# A nanobody against a helix-turn-helix domain protein

This site mixed greasy helical surface with exposed acidic and basic side chains. A binder had to cover the former while accommodating the charges, which are costly to pull away from water. The target was a helix-turn-helix domain protein from Oscillospiraceae, and the binder was a 122-residue nanobody. Nothing here was made or measured; all structures and outcomes were computed.

Target: MKEVKSNVITGKEFKEIREYKGLSLRDVAKFCDVSPQLIGQIEQGKKYFTENNYQQIIDAMNLATVAKASGELEKHKGIKLTTNK

Starting nanobody: QVQLQESGGGLVQAGGSLRLSCAVSGSGLIINVMGWYRQAPGKQREFVASIPSSGKTLYRDSVKGRFTISRDNAKNTVYLQMNSLKPEDTAVYYCNARATGPRRLFREYDYWGQGTQVTVSS

This is the structural model for those sequences.
């Protein structure tokens, strides 16, 4: 088990922020390679953020926020949308 | 506070290219996402492109393949390379930053530049 640095948010804090923004786990997972199930397990403390997934998951929440605010979130349901890596 | 300063707009013929720049300055906030939006006369502002801290990007479908958003962290600058421009790309382009306080609390702030005019003639 690898814990990320102390200056990163916890899974509990992530859940609070995500729910405040009105984003589902599936909304966030649209923008990263991590499943909604793994994100949920991190939120519950059953799994942890790693150095390999932390920034990807955080960026995904930030992109989902932009997509929701811009009315673009529904375009990712069953529609192929490409992000540049 | 975050301050955004855009440049690079202008007049260009259809098929041409422009590169927009957005210089970012400020303190006390963590910038989560930078982006570009545009507004044509009589229309609602629309999303164009965004880039989070890790460099992954999101584009509006109508500009994908023609526009490229990028950032230079050393210069605190975000770019929008616009190629194969069409008359329908004519708009004022606005840079946007979504930012939070240093503790990553729930309060988010939107900062906007003044806009730069892009006009594409046929």
């Amino acid at each position: 088990m690898k814990e990320v640095k102390s200056n990163v948010i916890t899974g509990k804090e992530f859940k609070e922020i995500r729910e405040y923004k009105g984003l589902s786990l599936r909304d966030v997972a649209k923008f990263c390679d991590v499943s909604p199930q793994l994100i949920g397990q991190i939120e519950q403390g059953k799994k942890y953020f790693t150095e390999n997934n932390y920034q990807q998951i955080i960026d995904a929440m930030n992109l989902a926020t932009v997509a929701k605010a811009s009315g673009e979130l529904e375009k990712h349901k069953g529609i192929k949308l490409t992000t540049n890596k | 506070q975050v301050q955004l300063q855009e440049s690079g707009g202008g007049l260009v013929q259809a098929g041409g290219s422009l590169r927009l720049s957005c210089a970012v300055s400020g303190s006390g906030l963590i910038i989560n996402v930078m982006g570009w939006y545009r507004q044509a006369p009589g229309k609602q502002r629309e999303f164009v492109a965004s880039i989070p801290s890790s460099g992954k990007t999101l584009y509006r479908d109508s500009v994908k393949g023609r526009f490229t958003i990028s950032r230079d962290n050393a210069k605190n600058t975000v770019y929008l390379q616009m190629n194969s421009l069409k008359p329908e790309d004519t708009a004022v382009y606005y840079c946007n930053a979504r930012a939070t306080g240093p503790r990553r609390l729930f309060r988010e702030y939107d900062y906007w530049g003044q806009g730069t005019q892009v006009t594409v003639s046929s």

Numbering ran sequentially along each chain, without an antibody scheme. Every swap was in the nanobody, whose three binding loops are CDR1, CDR2 and CDR3.

## CDR2 and the target's central aspartate

Step 1 swapped S to N at position 50, S to A at 53 and S to R at 54 in CDR2, plus R to A at 104 in CDR3. Computationally, this binder bound less well than the start, which remained the running best. S53 had hydrogen-bonded to target Q55 and D59, and S54 to D59, while S50 and R104 made only glancing contacts. The variant had no reliable placement, leaving the cause unresolved.

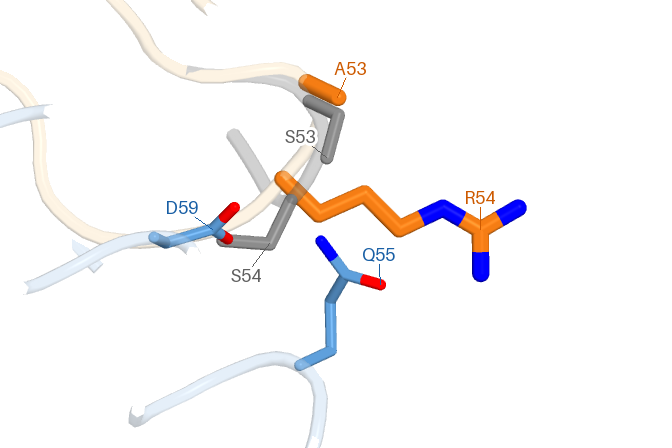
Binder swaps S to R at 54 and S to A at 53, overlaid on the earlier pose near target Q55 and D59, with old side chains gray, new ones orange and target residues blue. Here and below, any dashes link polar atoms that lie close in one sampled model; the text counts only contacts that most of the models share.

With S to G at position 53 alone, step 2 was predicted to hold the target more firmly, and became the running best. G53 gave up the serine's hydrogen bonds and merely brushed target D59, while binder L58 gained contact with target A67. Glycine's small size and backbone freedom may have let CDR2 settle better.

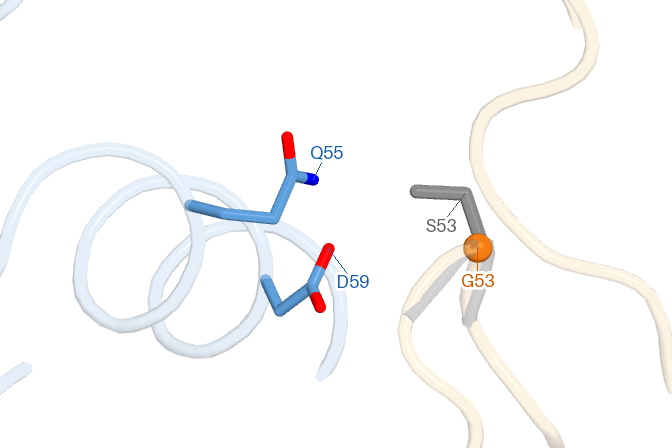
S to G at binder position 53, with target Q55 and D59.

For L to R at position 58 in CDR2, step 3, predicted binding was far lower. The leucine had rested against target A67 and H76; with arginine, no convincing complex emerged. A long, charged side chain probably suited this largely nonpolar patch poorly.

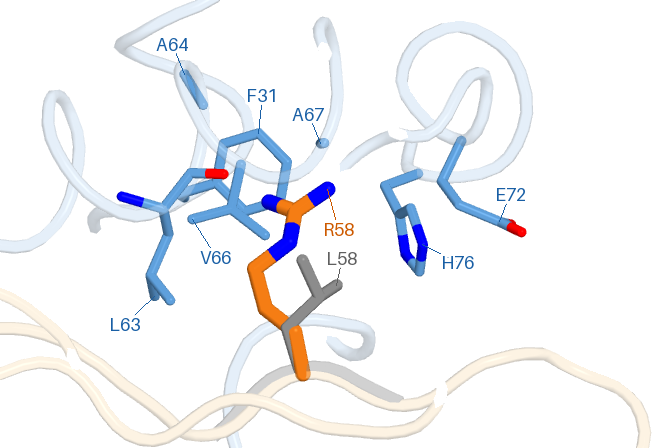
L to R at binder position 58, overlaid on the earlier pose near target F31, L63, V66 and A67.

## CDR3 and the neighbouring loops

Step 4 paired L to Q at position 58 with F to L at 106 in CDR3. The computed verdict on binding was much worse. F106 had lain against target E16, I17 and Y20, and the variant could not be placed reliably. A second polar replacement for L58 fitted the idea of a greasy patch, though the swaps were not separated.

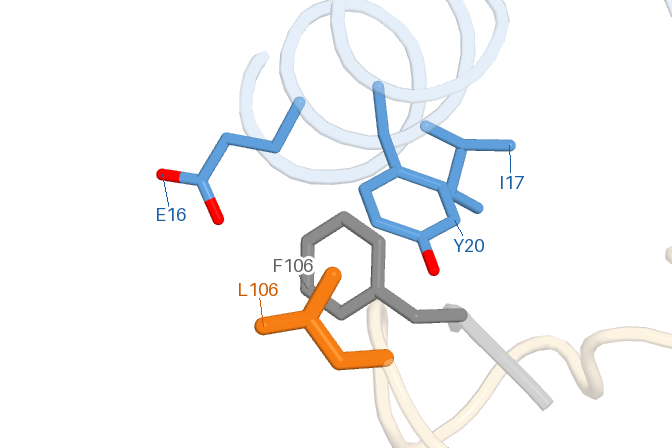
F to L at binder position 106, with target E16, I17 and Y20.

The step 5 variant, S to N at position 54 and F to D at 106, was modelled as a weaker binder. N54 kept the backbone hydrogen bond to target D59 but lacked serine's additional one. D106 lost the ring's contacts altogether, plausibly because an acid was ill suited beside target E16 and I17. Either loss could have mattered.

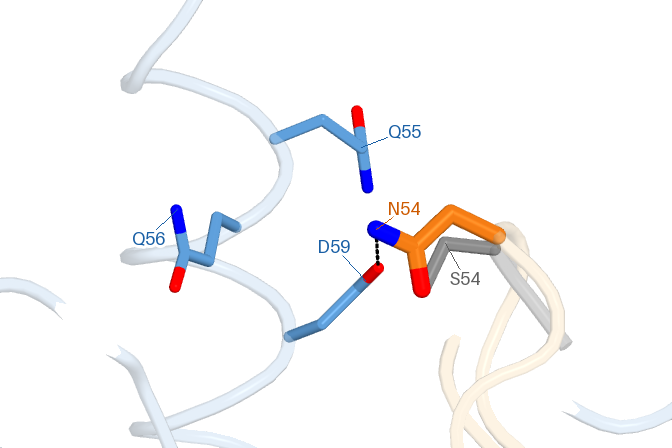
S to N at binder position 54, with target Q55, Q56 and D59.

In step 6, the binder carrying N to L at position 32 in CDR1, P to H at 52 and K to R at 56 in CDR2, and F to W at 106 computationally bound far less well than the running best. N32 had leaned on target N62, and P52 on D59 and L63, while K56 was peripheral. No dependable pose remained. Crowding by the larger rings was one possible cause.

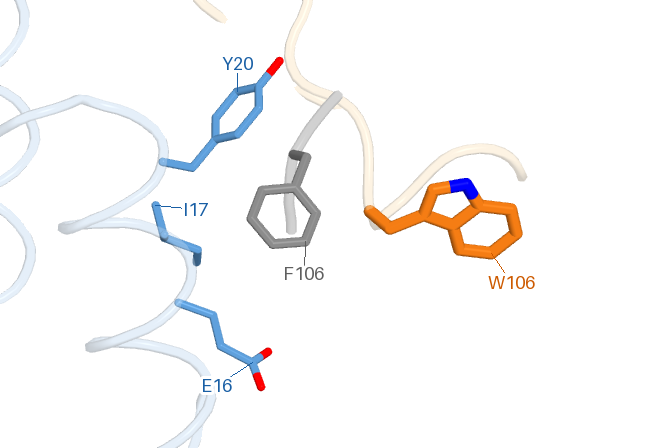
F to W at binder position 106, overlaid on the earlier pose near target E16, I17 and Y20.

With I to M at position 30 in CDR1, K to Q at 56 and Y to F at 59 in CDR2, and R to K at 103 in CDR3, step 7 was predicted to hold about as firmly, and was not kept. The pose shifted, and Q56 hydrogen-bonded to the backbone of target F31 and nestled against F31, L63 and L81. However, M30 loosened contact with target N7, K103 lost arginine's salt bridge to target E13, and binder R98 neared the like-charged target K21. F59 stayed marginal. Gains and losses may have cancelled.

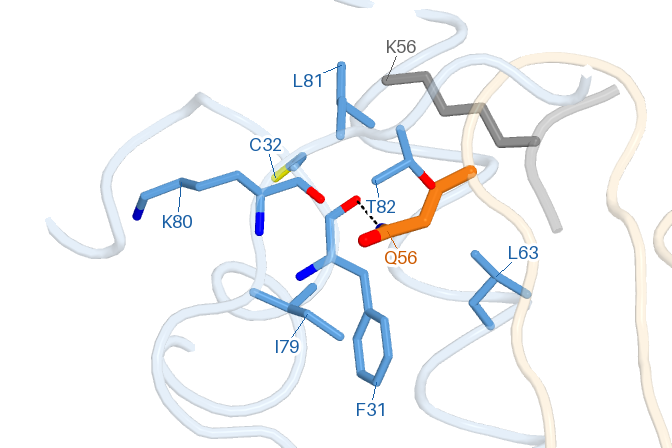
K to Q at binder position 56, with target F31, C32, L63 and L81.

For R to K at position 103 and F to Y at 106, step 8, predicted binding was steady, leaving the running best unchanged. The bridge to target E13 again vanished, and binder R98 again approached target K21. Y106 hydrogen-bonded to target E16 and kept contact with I17 but not Y20, perhaps an even trade overall.

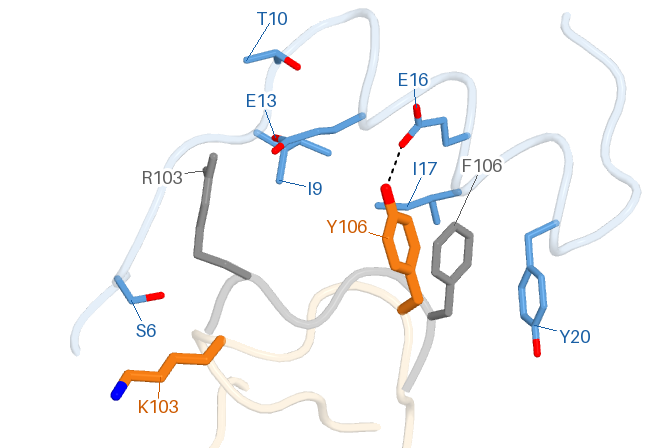
F to Y at binder position 106 and R to K at 103, with target E13, E16, I17 and Y20.

Step 9 swapped G to T at position 53 and R to G at 103. Its computed verdict was much worse, with no trustworthy pose. Threonine put a branched side chain where glycine had skimmed target D59, and G103 could not bridge to target E13. Since losing that bridge had been tolerated twice, suspicion fell on threonine, although glycine could also have loosened CDR3.

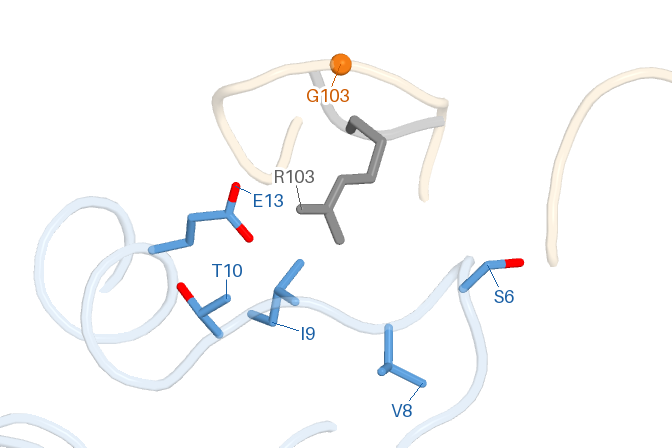
R to G at binder position 103, with target I9, T10 and E13.

## The CDR2 turn and the surrounding charges

The step 10 variant, P to A at position 52 and S to G at 54, was modelled as a stronger binder and became the running best. A52 kept proline's contacts with target D59 and L63, and G54 retained only the backbone hydrogen bond to D59. The pose shifted, bringing binder K56 against target Q56. Together, the smaller residues seemed to let the turn fit better around the aspartate.

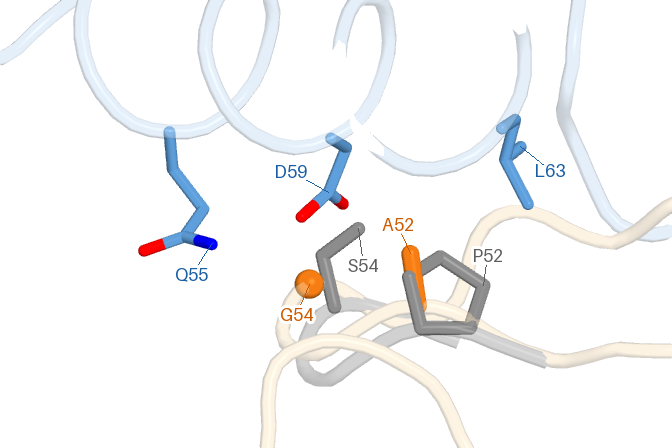
P to A at binder position 52 and S to G at 54, with target Q55, D59 and L63.

In step 11, the binder carrying V to W at position 33 in CDR1, G to T at 53, K to R at 56 and L to I at 105 in CDR3 computationally bound far less well. V33 had sat against target N62 and V66, and L105 against E13 and I17. The variant found no convincing placement. Added bulk at 33 or 53 was a plausible cause, but none was isolated.

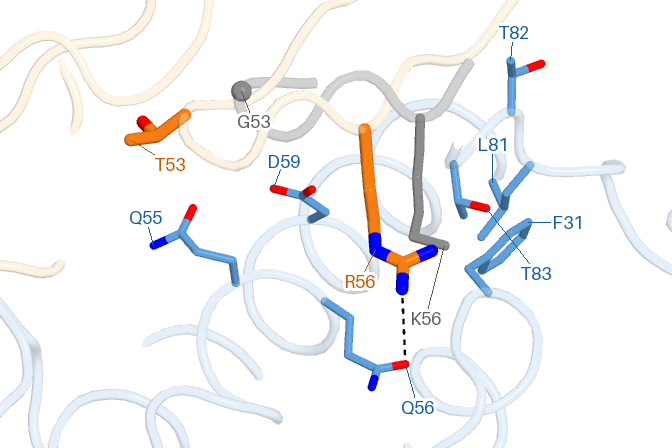
K to R at binder position 56 and G to T at 53, with target F31, Q55, Q56 and D59.

With R to Y at position 98 in CDR3, step 12 was predicted to hold the target much less firmly. Tyrosine replaced a like-charge encounter with target K21 by a hydrogen bond, but the pose shifted and binder I30 left target N7. These contacts did not explain so large a drop; the arginine may have helped shape the loop.

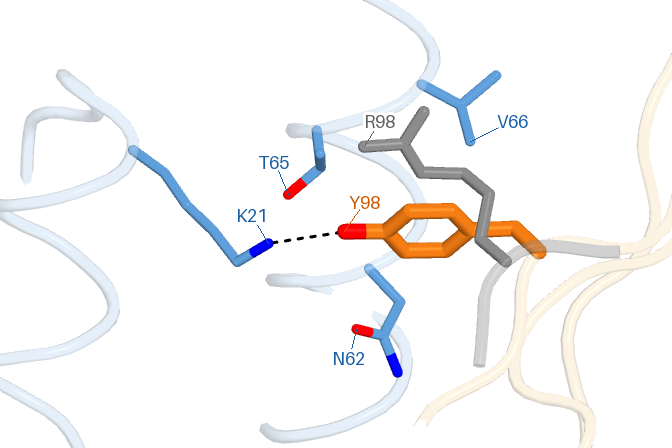
R to Y at binder position 98, with target K21, N62, T65 and V66.

For N to P at position 32 and L to K at 105, step 13, predicted binding was lower. P32 only grazed target N62, where asparagine had fitted closely. K105 formed a salt bridge to target E13 but gave up leucine's packing with I17. An exposed ion pair apparently could not repay those losses.

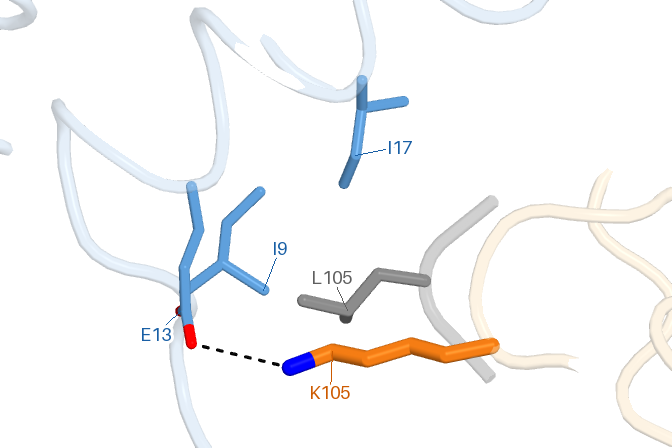
L to K at binder position 105, with target I9, E13 and I17.

Step 14 swapped M to L at position 34 in CDR1 and K to R at 56. The computed verdict was improved binding, and both were carried forward. Neither residue at 34 had a lasting target contact. R56 kept lysine's packing with target Q56 and D59, left L81, and added a salt bridge to D33 and a hydrogen bond to Q56. Arginine's broad, charged tip was the likelier contributor, though its appearances in steps 6 and 11 showed that it guaranteed nothing.

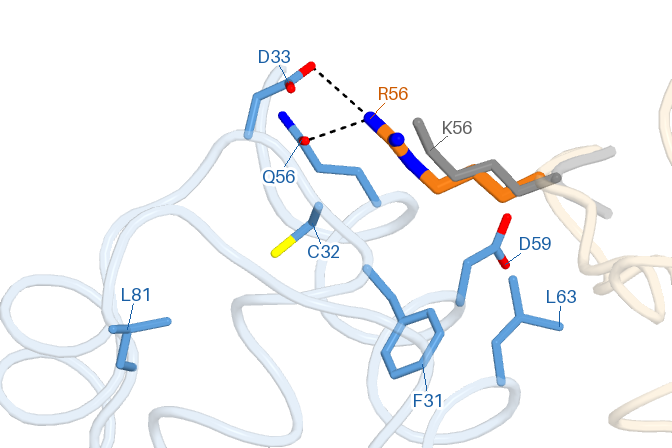
K to R at binder position 56, with target D33, Q56, D59 and L81.

## CDR3 packing and its interplay with CDR2

The step 15 variant carried V to A at position 33 and, in CDR3, G to S at 101, R to D at 104 and F to L at 106. It was modelled as a stronger binder and became the running best. L106 lay against target I17 and Y20, where phenylalanine had covered E16 and Y20. Binder A33 and L58 eased away from target V66, while binder N32 gained a backbone hydrogen bond to target N62. S101 and D104 had no stable contacts. Smaller side chains may have improved the seating, but credit could not be divided.

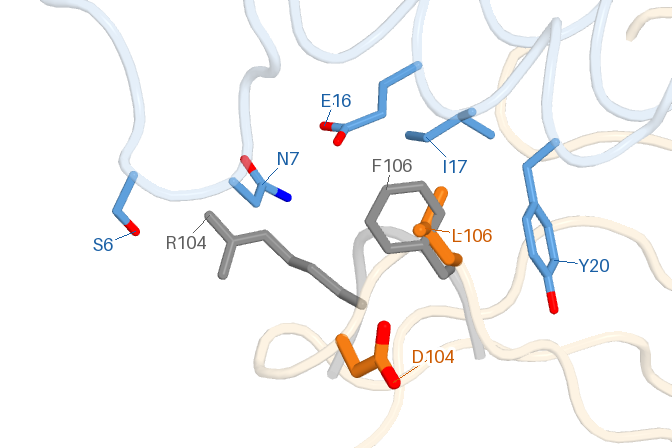
F to L at binder position 106 and R to D at 104, with target N7, E16, I17 and Y20.

In step 16, the binder carrying G to S at position 54 and L to F at 106 computationally bound less well than the running best. S54 regained its extra hydrogen bond to target D59, F106 added contact with target E16, and binder F47 and L58 also gained packing. Yet binder G55 and R56 lost their backbone hydrogen bonds to D59, and R56 its packing there. That backbone grip seemed worth more than the additions.

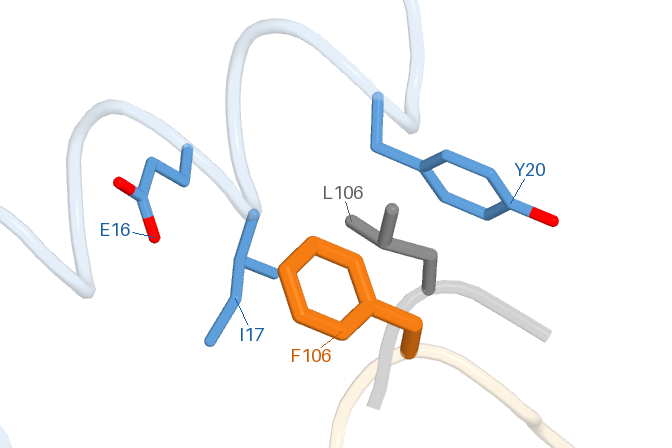
L to F at binder position 106, with target E16, I17 and Y20.

With A to R at position 52 and E to H at 108 in CDR3, step 17 was predicted to hold far less firmly, and gave no reliable pose. Arginine probably overfilled alanine's space against target D59 and L63, while histidine removed the negative charge that had paired with target K21. Either could have sufficed.

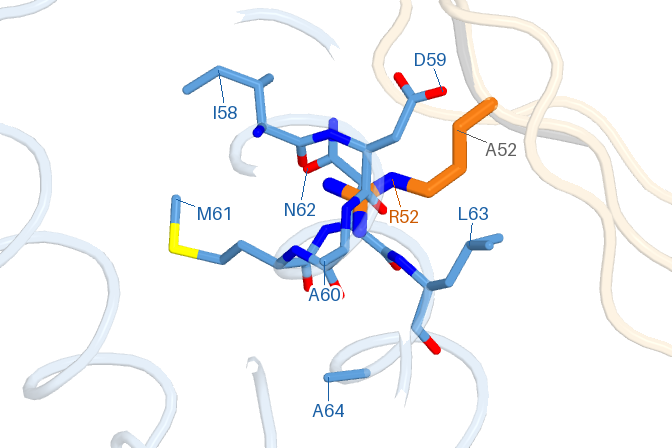
A to R at binder position 52, overlaid on the earlier pose near target D59, N62 and L63.

## What this target wanted from a binder

The overall best came from step 15 and included the swaps of steps 2, 10 and 14. It had a confidently modelled interface and far better predicted binding than the start.

Final nanobody: QVQLQESGGGLVQAGGSLRLSCAVSGSGLIINALGWYRQAPGKQREFVASIAGGGRTLYRDSVKGRFTISRDNAKNTVYLQMNSLKPEDTAVYYCNARATSPRDLLREYDYWGQGTQVTVSS

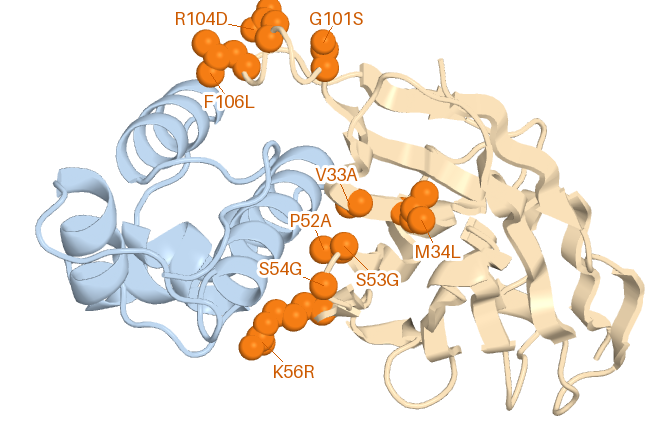
The whole final complex, target pale blue and binder pale orange, with side chains that differ from the start as orange spheres.

The predictions favored a compact CDR2 turn, with alanine at 52 and glycines at 53 to 55, where backbone groups from 53 through 56 hydrogen-bonded to target D59. They favored arginine at 56, reaching target D33 and Q56, and asparagine at 32 against target N62.

Nonpolar side chains carried much of the rest: binder L58 on target F31, L63 and A67, the unvaried framework F47 on V66 and S70, L105 on I17, and L106 on I17 and Y20. Binder E108 supplied an acid opposite target K21.

The clearest predicted penalties came from arginine at 58 and tyrosine at 98. Combined swaps also cautioned against bulk at 33 and 52 to 54, and against charge at 105 or 106. Overall, the predictions favored backbone fit and nonpolar packing over simply adding side-chain hydrogen bonds.